Researcher: This site poses a problem of charge. The target, a NusG-like N-terminal domain-containing protein from an Acidobacteriota bacterium, crowds Arg31, Arg33, Arg36, Arg59, Arg63, Lys65 and Arg171 around less polar ground such as Ala32, Val37, Trp60, Val67 and Val69. A binder has to answer the positive charges and also cover the nonpolar surface. Here are the two chains.

Target sequence: MSSVIQSHEVASPMGPLTATEELRWYALHTRARHERVAEHRLREQGMETFLPTVRETHRWSDRKKTVEVPLFSCYVFVRCALNSADRTRVYRVESIHGFVGTHGTGMSIPDEQIESIRTVLSQPAPCRSHPFLKVGQRVRVCGGAMDGVEGVFLSENGDQSLVISVDVIQRSLAVRIDGYDVKPI

Starting binder, a minibinder: MSKRERLEELVREEEEFLRELERRGLGPDSEIYKMSDDFYLYQIEKGIIDPNDPYEESVREDVDSVDEEDVEELEEFLEELKRRLREQ

Here is the predicted structure of the unmutated complex.
């Protein structure tokens, strides 16, 4: 049987976390203001993407308005094998600077981090972006639609939040968990 | 200058402002970048730009109905962003 796939001969000792056809999540660094456009262009090429958004209330002068904003400014996620065809599709999109990871080679994101954000964002509980926070009292949500979601417990001014992180981009999401049962882990 | 032309100029100026932030290494965690996010999101909320288009071309064709007060507020906010950048 002849080998027909030769474009991915990678000599790097840290070669991509996957140089095969295994699908994994990766973060893409986009131009500011171009997250939605980048996701749209990637989907037009048949790629699976995730652009998390949150509702935020903004102040402009003395007004308040609620809008949906990208949760992580300048980032969009893609699920791919990181082969030459996938890289070609990504770099075809003008708004994309490249893959997040060592020298732009791409670092895979654990599926659990992506799925936790997706689960939390499918809920009405208030969410906001949060500075990267990985250290602290770790807890797991018990019961309800966020059952099994894990993160760092944060209590501020009587408000209880769960902080969930995406290590590759060094960003976090805080979700209000008042009224949820949590347990230490 | 028409309302649309003013809004298109604001977008061009903010694109250049963002490139200058990048040149200075002021990324999404910086306070001035977060203020620029508020400028962008206000334009979406008021129906001025379509975020599905490239930002340079995002001003909608039907912006004549945008309140003059909102246009003036955006112009003032961009000038404040520029002033703060000069102070960095």
């Amino acid at each position: 049987m002849s080998s027909v796939i030769q474009s991915h001969e990678v000599a790097s000792p840290m070669g991509p976390l996957t140089a095969t056809e295994e699908l994994r999540w990766y973060a893409l660094h986009t131009r500011a203001r171009h997250e939605r456009v980048a996701e749209h262009r990637l989907r037009e090429q048949g790629m699976e993407t995730f652009l998390p958004t949150v509702r935020e209330t903004h102040r402009w002068s003395d007004r308040k308005k609620t809008v949906e904003v990208p949760l992580f400014s300048c980032y969009v996620f893609v699920r791919c094998a990181l082969n030459s065809a996938d890289r070609t599709r990504v770099y075809r999109v003008e708004s994309i600077h490249g893959f997040v990871g060592t020298h732009g080679t791409g670092m895979s994101i654990p599926d659990e981090q992506i799925e936790s954000i997706r689960t939390v964002l499918s809920q009405p509980a208030p969410c906001r972006s949060h500075p990267f926070l990985k250290v602290g009292q770790r807890v797991r949500v018990c019961g309800g639609a966020m059952d099994g979601v894990e993160g760092v417990f944060l209590s501020e001014n009587g408000d209880q939040s769960l902080v969930i992180s995406v290590d590759v981009i060094q960003r976090s999401l805080a979700v209000r968990i008042d009224g949820y049962d949590v347990k230490p882990i | 200058m028409s309302k649309r032309e003013r809004l298109e100029e604001l977008v061009r100026e903010e694109e250049e402002f963002l490139r200058e932030l990048e040149r200075r290494g002021l990324g999404p965690d910086s306070e001035i970048y977060k203020m620029s996010d508020d400028f962008y999101l206000y334009q979406i909320e008021k129906g001025i730009i379509d975020p599905n288009d490239p930002y340079e071309e995002s001003v909608r064709e039907d912006v004549d109905s945008v309140d003059e007060e909102d246009v003036e507020e955006l112009e003032e906010f961009l000038e404040e962003l520029k002033r703060r950048l000069r102070e960095q």

How does that binder meet the surface?

Modeller: A computed score of the interface, not a laboratory measurement, lies behind every binding effect I describe, and the structures are computed too. In the starting model, Glu14 on binder helix 1 forms a salt bridge with target Arg33, and Leu18 lies against target Ala32 and Arg33. On helix 2, Tyr33 rests on target Ala32, Asp37 pairs with target Arg33, Leu41 covers target His58, Val67 and Val69, and Tyr42 meets target Trp60. Tyr55, in the loop that follows, lies on target Arg33, and Phe77 on helix 3 covers target Trp60. This is the working design until a mutant is predicted to bind better.

Researcher: Is the Asp38Asn + Asn52Asp + Phe77Met mutant a weaker or stronger partner for the target? The mutations fall on helix 2, the next loop and helix 3.

Modeller: Apparently neither; predicted binding is about the same, and the working design stays. Asp38 only grazes target His58, and Asn38 touches His58 and Trp60 just as lightly. Asn52 skims target Arg36, whereas Asp52 forms a salt bridge with it. Phe77 covers target Trp60, but Met77 makes only slight contact. Perhaps the new charge pair offsets the thinner cover on Trp60, though the mutations can't be separated.

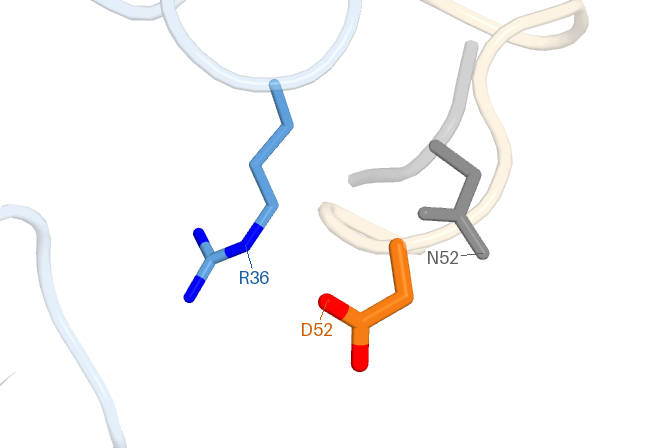
Asn52Asp beside target Arg36, with the old side chain gray, the new one orange and the target residue blue; the old binder is laid onto the new pose. In every panel, a dashed line is a polar contact in that particular model; the discussion ignores those that don't recur across predictions.

Researcher: Explain whether the Asp38Gly mutant gains or loses affinity for the target compared with the working design.

Modeller: It loses affinity, and by a large margin, in the prediction; the mutation is dropped. Asp38 touches target His58 only lightly, so the contacts don't account for so big a loss. Gly38 has no reliably modelled position. One inference is that glycine, the most flexible residue, unsettles helix 2.

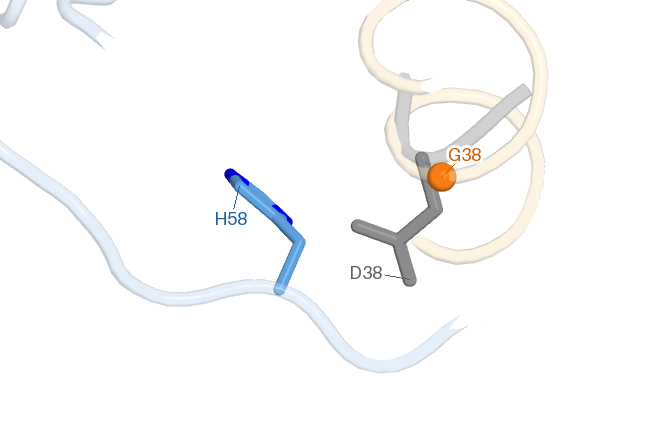
Asp38Gly near target His58, with the mutant laid onto the earlier design's pose.

Researcher: May I ask whether the Asp37Asn + Asn52Asp + Asp53Lys mutant binds the target less or more avidly than the working design?

Modeller: More avidly, the prediction says, so all three mutations are carried forward. Asp37 has a salt bridge with target Arg33; Asn37 keeps a hydrogen bond to it. Asp52 skims target Arg36 and Val37, this time without a salt bridge, and Lys53 lightly touches Val37, where Asp53 had no lasting contact. Elsewhere, binder Asp38 and Tyr42 come up against target His58 and Ile44 against target Val67, while Asp29 loses its salt bridge with target Arg171. The added packing may outweigh the lost charge pairs, but the three mutations share the credit.

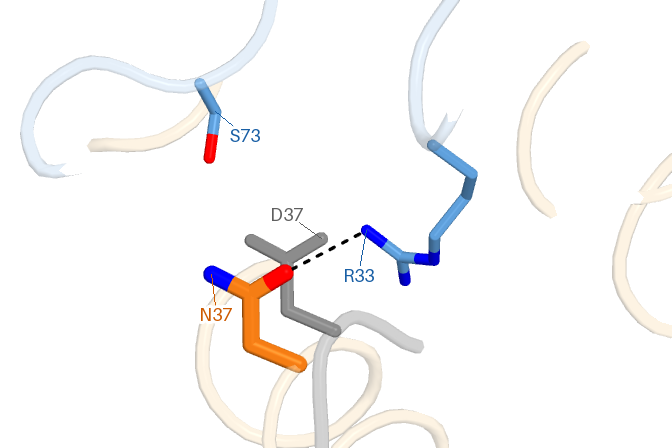
Asp37Asn on helix 2, shown with target Arg33 and Ser73.

Researcher: Is the Tyr33Glu + Glu56Ala mutant a weaker or stronger partner? One mutation is early in helix 2, the other in the loop after it.

Modeller: Far weaker, it appears from the prediction, and the working design is unchanged. There, Tyr33 rests on target Ser73, and Glu56 makes a salt bridge with target Arg31 and a hydrogen bond to target His34. Neither replacement can be placed with confidence. Alanine has no charge to pair with Arg31, which probably contributes, but the pair doesn't show how much each mutation costs.

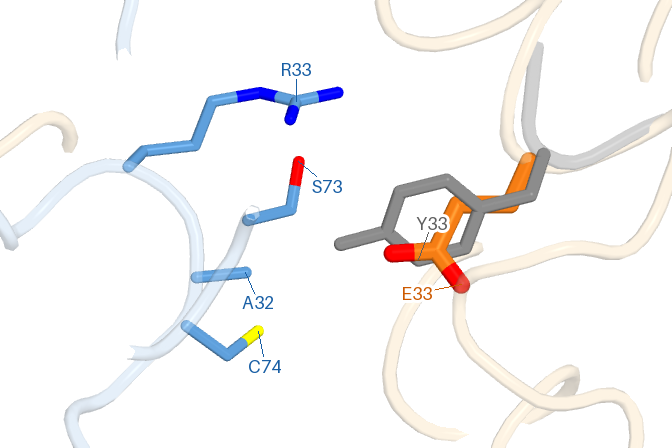
Tyr33Glu near target Ala32, Arg33, Ser73 and Cys74, with the mutant laid onto the earlier design's pose.

Researcher: Explain whether the Glu15Asp + Lys82Leu mutant gains or loses affinity. These sit on helices 1 and 3.

Modeller: It gains affinity, by prediction, and both mutations join the working design. Asp15 keeps the salt bridge that Glu15 makes with target Arg31, and residue 82 has no lasting target contact before or after. The gains lie elsewhere: binder Glu22 hydrogen-bonds to target His97, Asp29 recovers its salt bridge with target Arg171, and Tyr33 settles on target Ala32. Those contacts may explain the improvement, but not which mutation brings it.

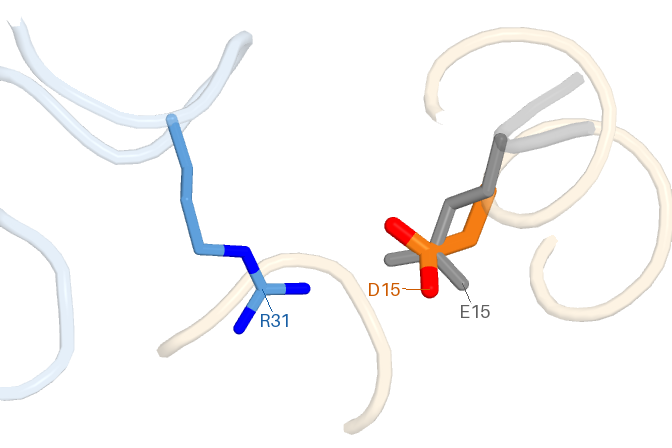
Glu15Asp on helix 1, facing target Arg31.

Researcher: Does the Leu18Val mutant, on helix 1, bind the target less or more avidly?

Modeller: Less avidly, the model predicts, so Leu18 stays. Leucine lies against target Ala32 and Arg33; Val18 makes only slight contact with both. Binder Glu22 also loses its hydrogen bond to target His97, and Tyr33 its contact with Ala32. The likely reason is size: valine is smaller and covers less. As a single mutation, it carries the whole predicted loss.

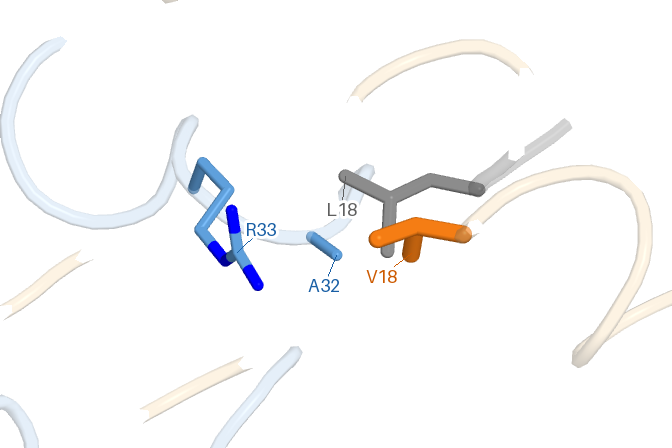
Leu18Val beside target Ala32 and Arg33.

Researcher: The loop again. Is the Tyr55Asp mutant a weaker or stronger partner?

Modeller: Weaker, it appears from the computed result, and it is not kept. Tyr55 lies on target Arg33, and its backbone hydrogen-bonds to target His34. Asp55 instead forms a salt bridge with target Arg31 and a hydrogen bond to His34, but neighbouring Glu56 gives up those same two interactions. Tyr33 also leaves target Ala32, although Asp38 gains contact with target Trp60. The acid seems largely to replace bonds the binder already had, at the cost of the aromatic ring on Arg33.

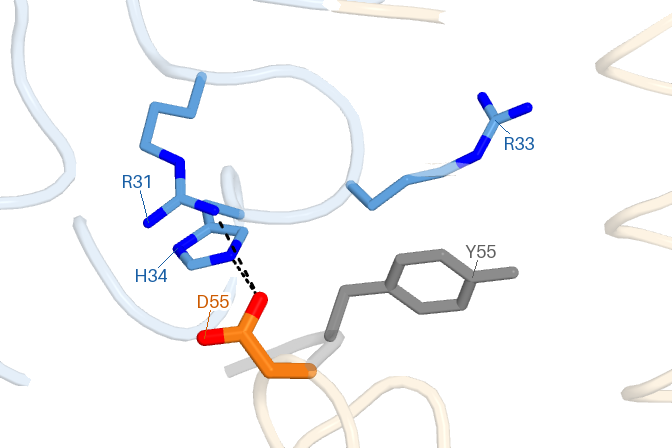
Tyr55Asp among target Arg31, Arg33 and His34.

Researcher: Explain whether the Tyr33Glu + Tyr40Trp + Pro54Gln mutant gains or loses affinity.

Modeller: It loses a great deal of predicted affinity, so nothing carries over. Tyr33 in the working design touches target Ala32, Ser73 and Cys74; Glu33 makes a salt bridge with target Arg33 instead. Trp40 stays on Arg33 and adds target Pro70, while residue 54 moves from target Val37 to His34. Binder Pro28 loses Ser73, Asp38 loses Arg59, and Glu45 loses its hydrogen bond to His58. A new charge pair apparently doesn't repay the lost aromatic cover, though three mutations share the blame.

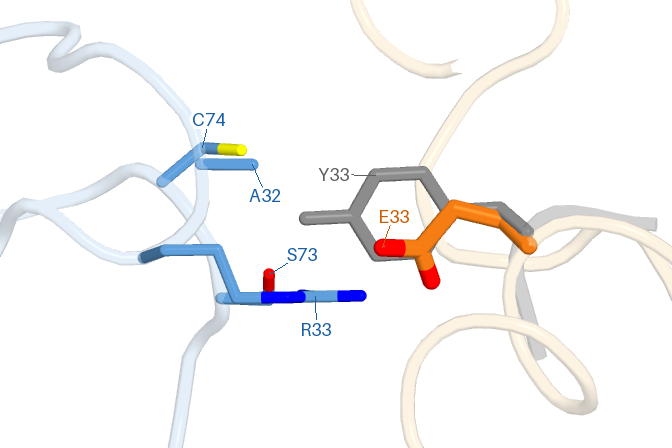
Tyr33Glu near target Ala32, Arg33, Ser73 and Cys74.

Researcher: Then position 33 alone: does the Tyr33Asn mutant bind less or more avidly?

Modeller: Far less avidly, according to the prediction, and Tyr33 remains. Asn33 keeps no lasting hold on target Ala32, Ser73 or Cys74, and binder Asp38 also leaves target Arg59. Asparagine is smaller and lacks the aromatic ring, which probably leaves this patch uncovered. Here the loss belongs to position 33 alone.

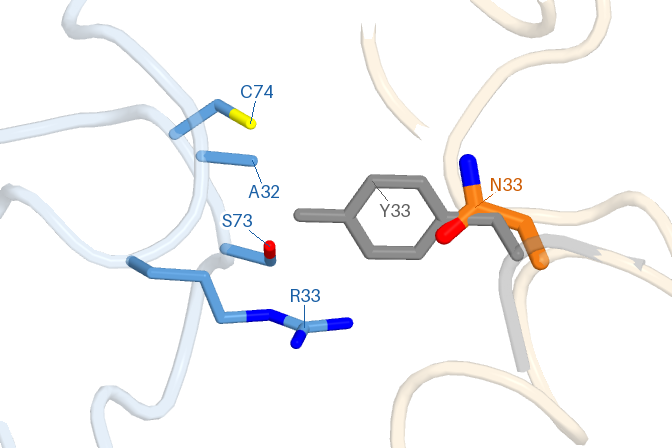
Tyr33Asn near target Ala32, Arg33, Ser73 and Cys74.

Researcher: Is the Tyr40Phe + Lys53Val mutant a weaker or stronger partner?

Modeller: Weaker, it appears from the prediction, and the working design stands. Phe40 still rests on target Arg33 as Tyr40 does, and Val53 skims target Val37 much as Lys53 does. These contacts don't explain the drop. Losing the tyrosine hydroxyl or the lysine charge could matter, but the pair can't tell us which.

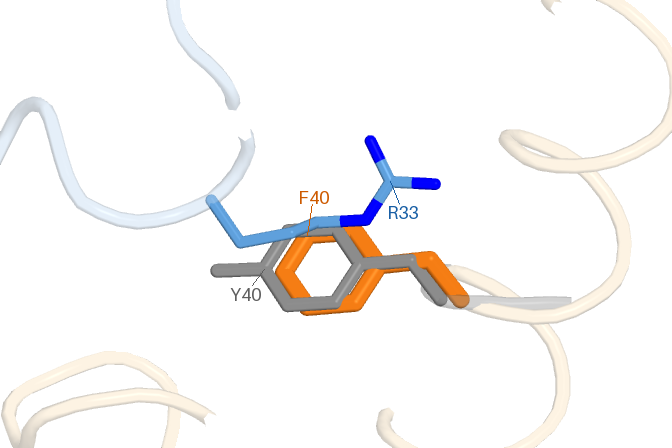
Tyr40Phe on helix 2, beside target Arg33.

Researcher: Explain whether the Glu14Arg + Glu22Gly + Asp38Glu mutant gains or loses affinity. The first two are on helix 1, the third on helix 2.

Modeller: It loses affinity heavily in the prediction, and all three are rejected. In the working design, Glu14 forms a salt bridge with target Arg33, Glu22 contacts and hydrogen-bonds to target His97, and Asp38 contacts and pairs with target Arg59. None of the replacements has a trustworthy position. Arg14 would bring positive charge towards an arginine-rich surface, a plausible source of repulsion, but the separate costs are unknown.

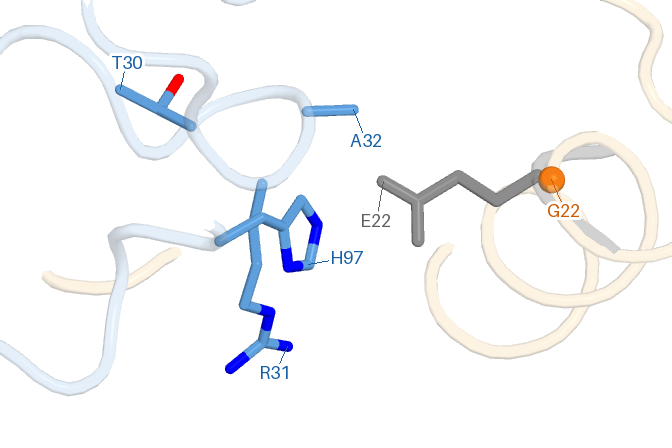
Glu22Gly near target Thr30, Arg31, Ala32 and His97, with the mutant laid onto the earlier design's pose.

Researcher: Does the Met35His + Glu45Asp + Asp52Asn mutant bind less or more avidly?

Modeller: About equally avidly, by prediction, so the working design is retained. Met35 skims target Arg59, and His35 has no lasting contact. Glu45 hydrogen-bonds to target His58 and Ser61 and lies against His58 and Lys65; the shorter Asp45 lies against target Val67 instead. Asn52 touches target Arg36 and Val37 as faintly as Asp52 does. Binder Asp38 also leaves Arg59. The contacts don't show why these losses carry no predicted penalty.

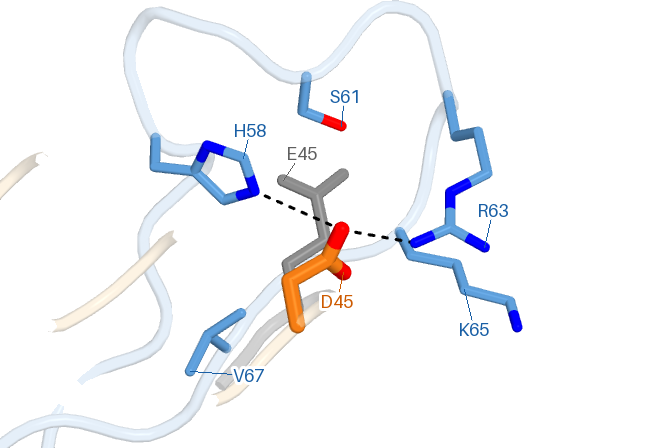
Glu45Asp among target His58, Ser61, Arg63, Lys65 and Val67.

Researcher: Is the Asp29Asn + Tyr40Asp mutant a weaker or stronger partner?

Modeller: Far weaker, it appears from the model, and neither mutation is adopted. Asp29, in the loop before helix 2, has a salt bridge with target Arg171, and Tyr40 rests on target Arg33. Neither replacement is placed reliably. Neutral Asn29 can't form that salt bridge, and Asp40 lacks an aromatic ring; either could contribute, but the two aren't separated.

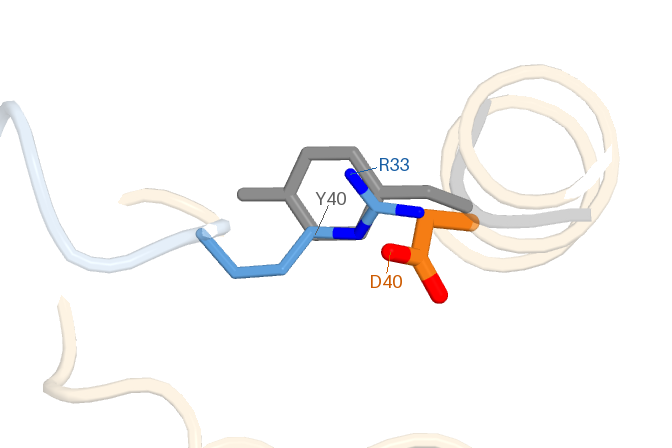
Tyr40Asp near target Arg33, with the mutant laid onto the earlier design's pose.

Researcher: Explain whether the Asp52Gly mutant gains or loses affinity.

Modeller: Neither; predicted affinity is about the same, and Asp52 is kept. Asp52 only skims target Arg36 and Val37, and Gly52 retains a faint touch on Val37. Binder Asp38 loses its contact with target Arg59. Residue 52 probably had little to lose, since its own contacts were already slight.

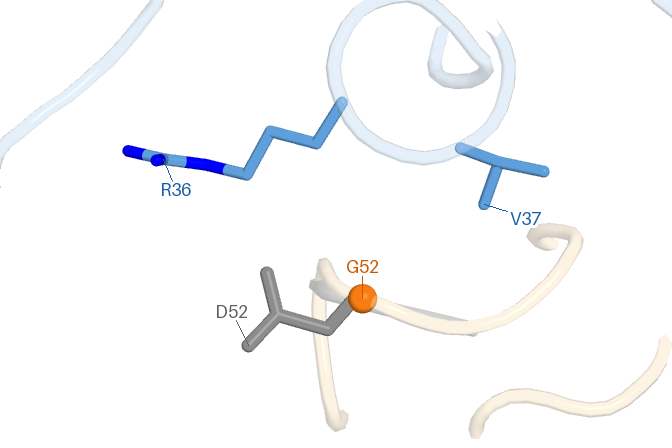
Asp52Gly in the loop near target Arg36 and Val37.

Researcher: Does the Tyr33Val mutant bind less or more avidly? It puts a small nonpolar side chain at that position.

Modeller: Far less avidly, the prediction indicates, so tyrosine stays. Val33 loses the lasting contacts with target Ala32, Ser73 and Cys74. Binder Leu18 leaves Ala32, and Asp38 loses both its packing and its salt bridge with target Arg59. Valine is nonpolar but much smaller than tyrosine, so being nonpolar is apparently not enough here.

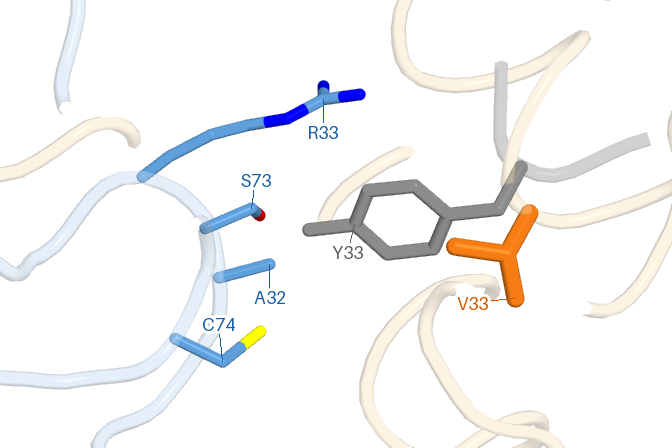
Tyr33Val near target Ala32, Arg33, Ser73 and Cys74.

Researcher: Is the Tyr40His + Pro54Leu + Tyr55His mutant a weaker or stronger partner?

Modeller: Far weaker, it appears from the prediction, and the working design is unchanged. Yet His40 stays on target Arg33 and adds a hydrogen bond. Leu54 moves from target Val37 to His34, and His55 keeps Arg33 and its backbone hydrogen bond to His34 while also packing against His34. Binder Asp52 gains a salt bridge with target Arg36, and Glu56 loses its hydrogen bond to His34. So much contact survives that the contacts don't explain the size of the loss.

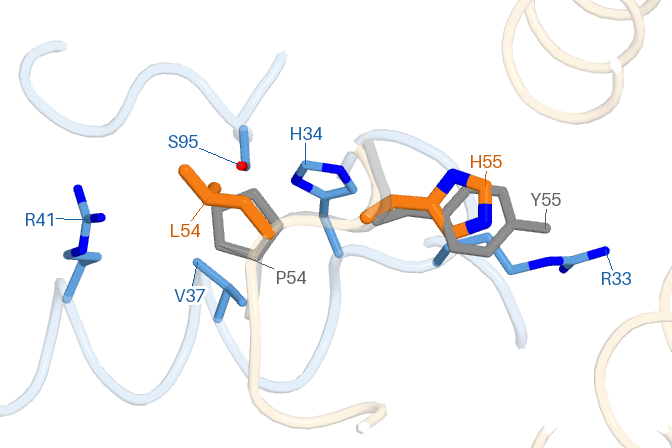
Tyr55His and Pro54Leu near target Arg33, His34, Val37, Arg41 and Ser95.

Researcher: Explain whether the Gln43Ala mutant, on helix 2, gains or loses affinity.

Modeller: It gains affinity, by prediction, and Ala43 enters the working design. Neither side chain has a lasting target contact. Nearby, binder Leu41 now also lies against target Glu56, and Glu45 against target Val67. That extra packing may help, but the contacts don't show how the mutation produces it.

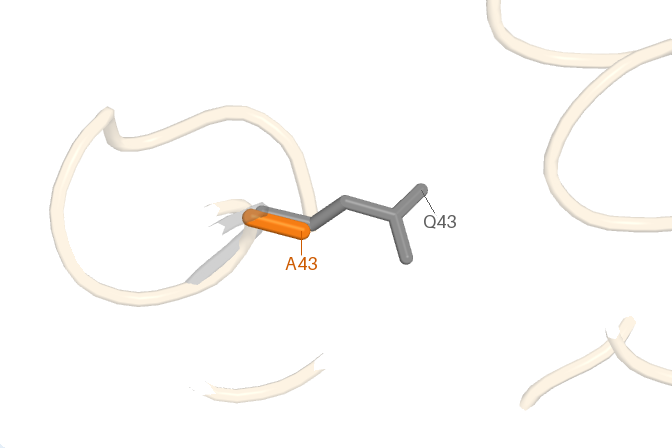
Gln43Ala on helix 2, with no target residue close enough to be drawn.

Researcher: Which design is best overall?

Modeller: This last mutant, predicted to bind far better than the starting design. It combines Glu15Asp, Asp37Asn, Gln43Ala, Asn52Asp, Asp53Lys and Lys82Leu.

Final binder: MSKRERLEELVREEDEFLRELERRGLGPDSEIYKMSNDFYLYAIEKGIIDPDKPYEESVREDVDSVDEEDVEELEEFLEELLRRLREQ

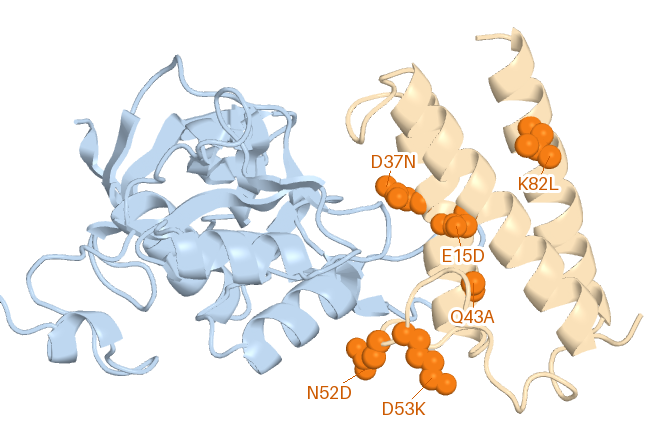
The whole final complex, target pale blue and binder pale orange, with the side chains that differ from the start as orange spheres.

Researcher: What does this target want from a binder?

Modeller: Above all, the predictions favor tyrosine at binder position 33, over target Ala32, Ser73 and Cys74. Asparagine and valine each fail badly there alone, and glutamate does so in company. They also favor leucine at 18, large enough to cover target Ala32 and Arg33, and tyrosine rather than aspartate at 55, on Arg33. Tyr40 is worth keeping on Arg33 too, but every replacement there came with other mutations, so its own weight is uncertain.

Around that core, acids suit the positive surface: Glu14 faces target Arg33, Asp15 and Glu56 face Arg31, Asp29 faces Arg171, and Asp38 faces Arg59. Glu22 serves target His97. Most of these roles are read from the modelled contacts, not from isolated mutations. At 38, glycine is clearly disfavored, while asparagine was tolerated in one combination. Leu41, Tyr42, Ile44 and Phe77 cover target Val67, Val69, His58 and Trp60 between them; of these only Phe77 was varied, without a clear penalty in its combination.

Position 52 looks forgiving, and Ala43 is favored without touching the target. What to avoid is a small or charged residue at 33, glycine at 38, or an acid in place of Tyr55 merely because arginines are near. Adding positive charge at 14 also looks unwise, though that was tested only in combination.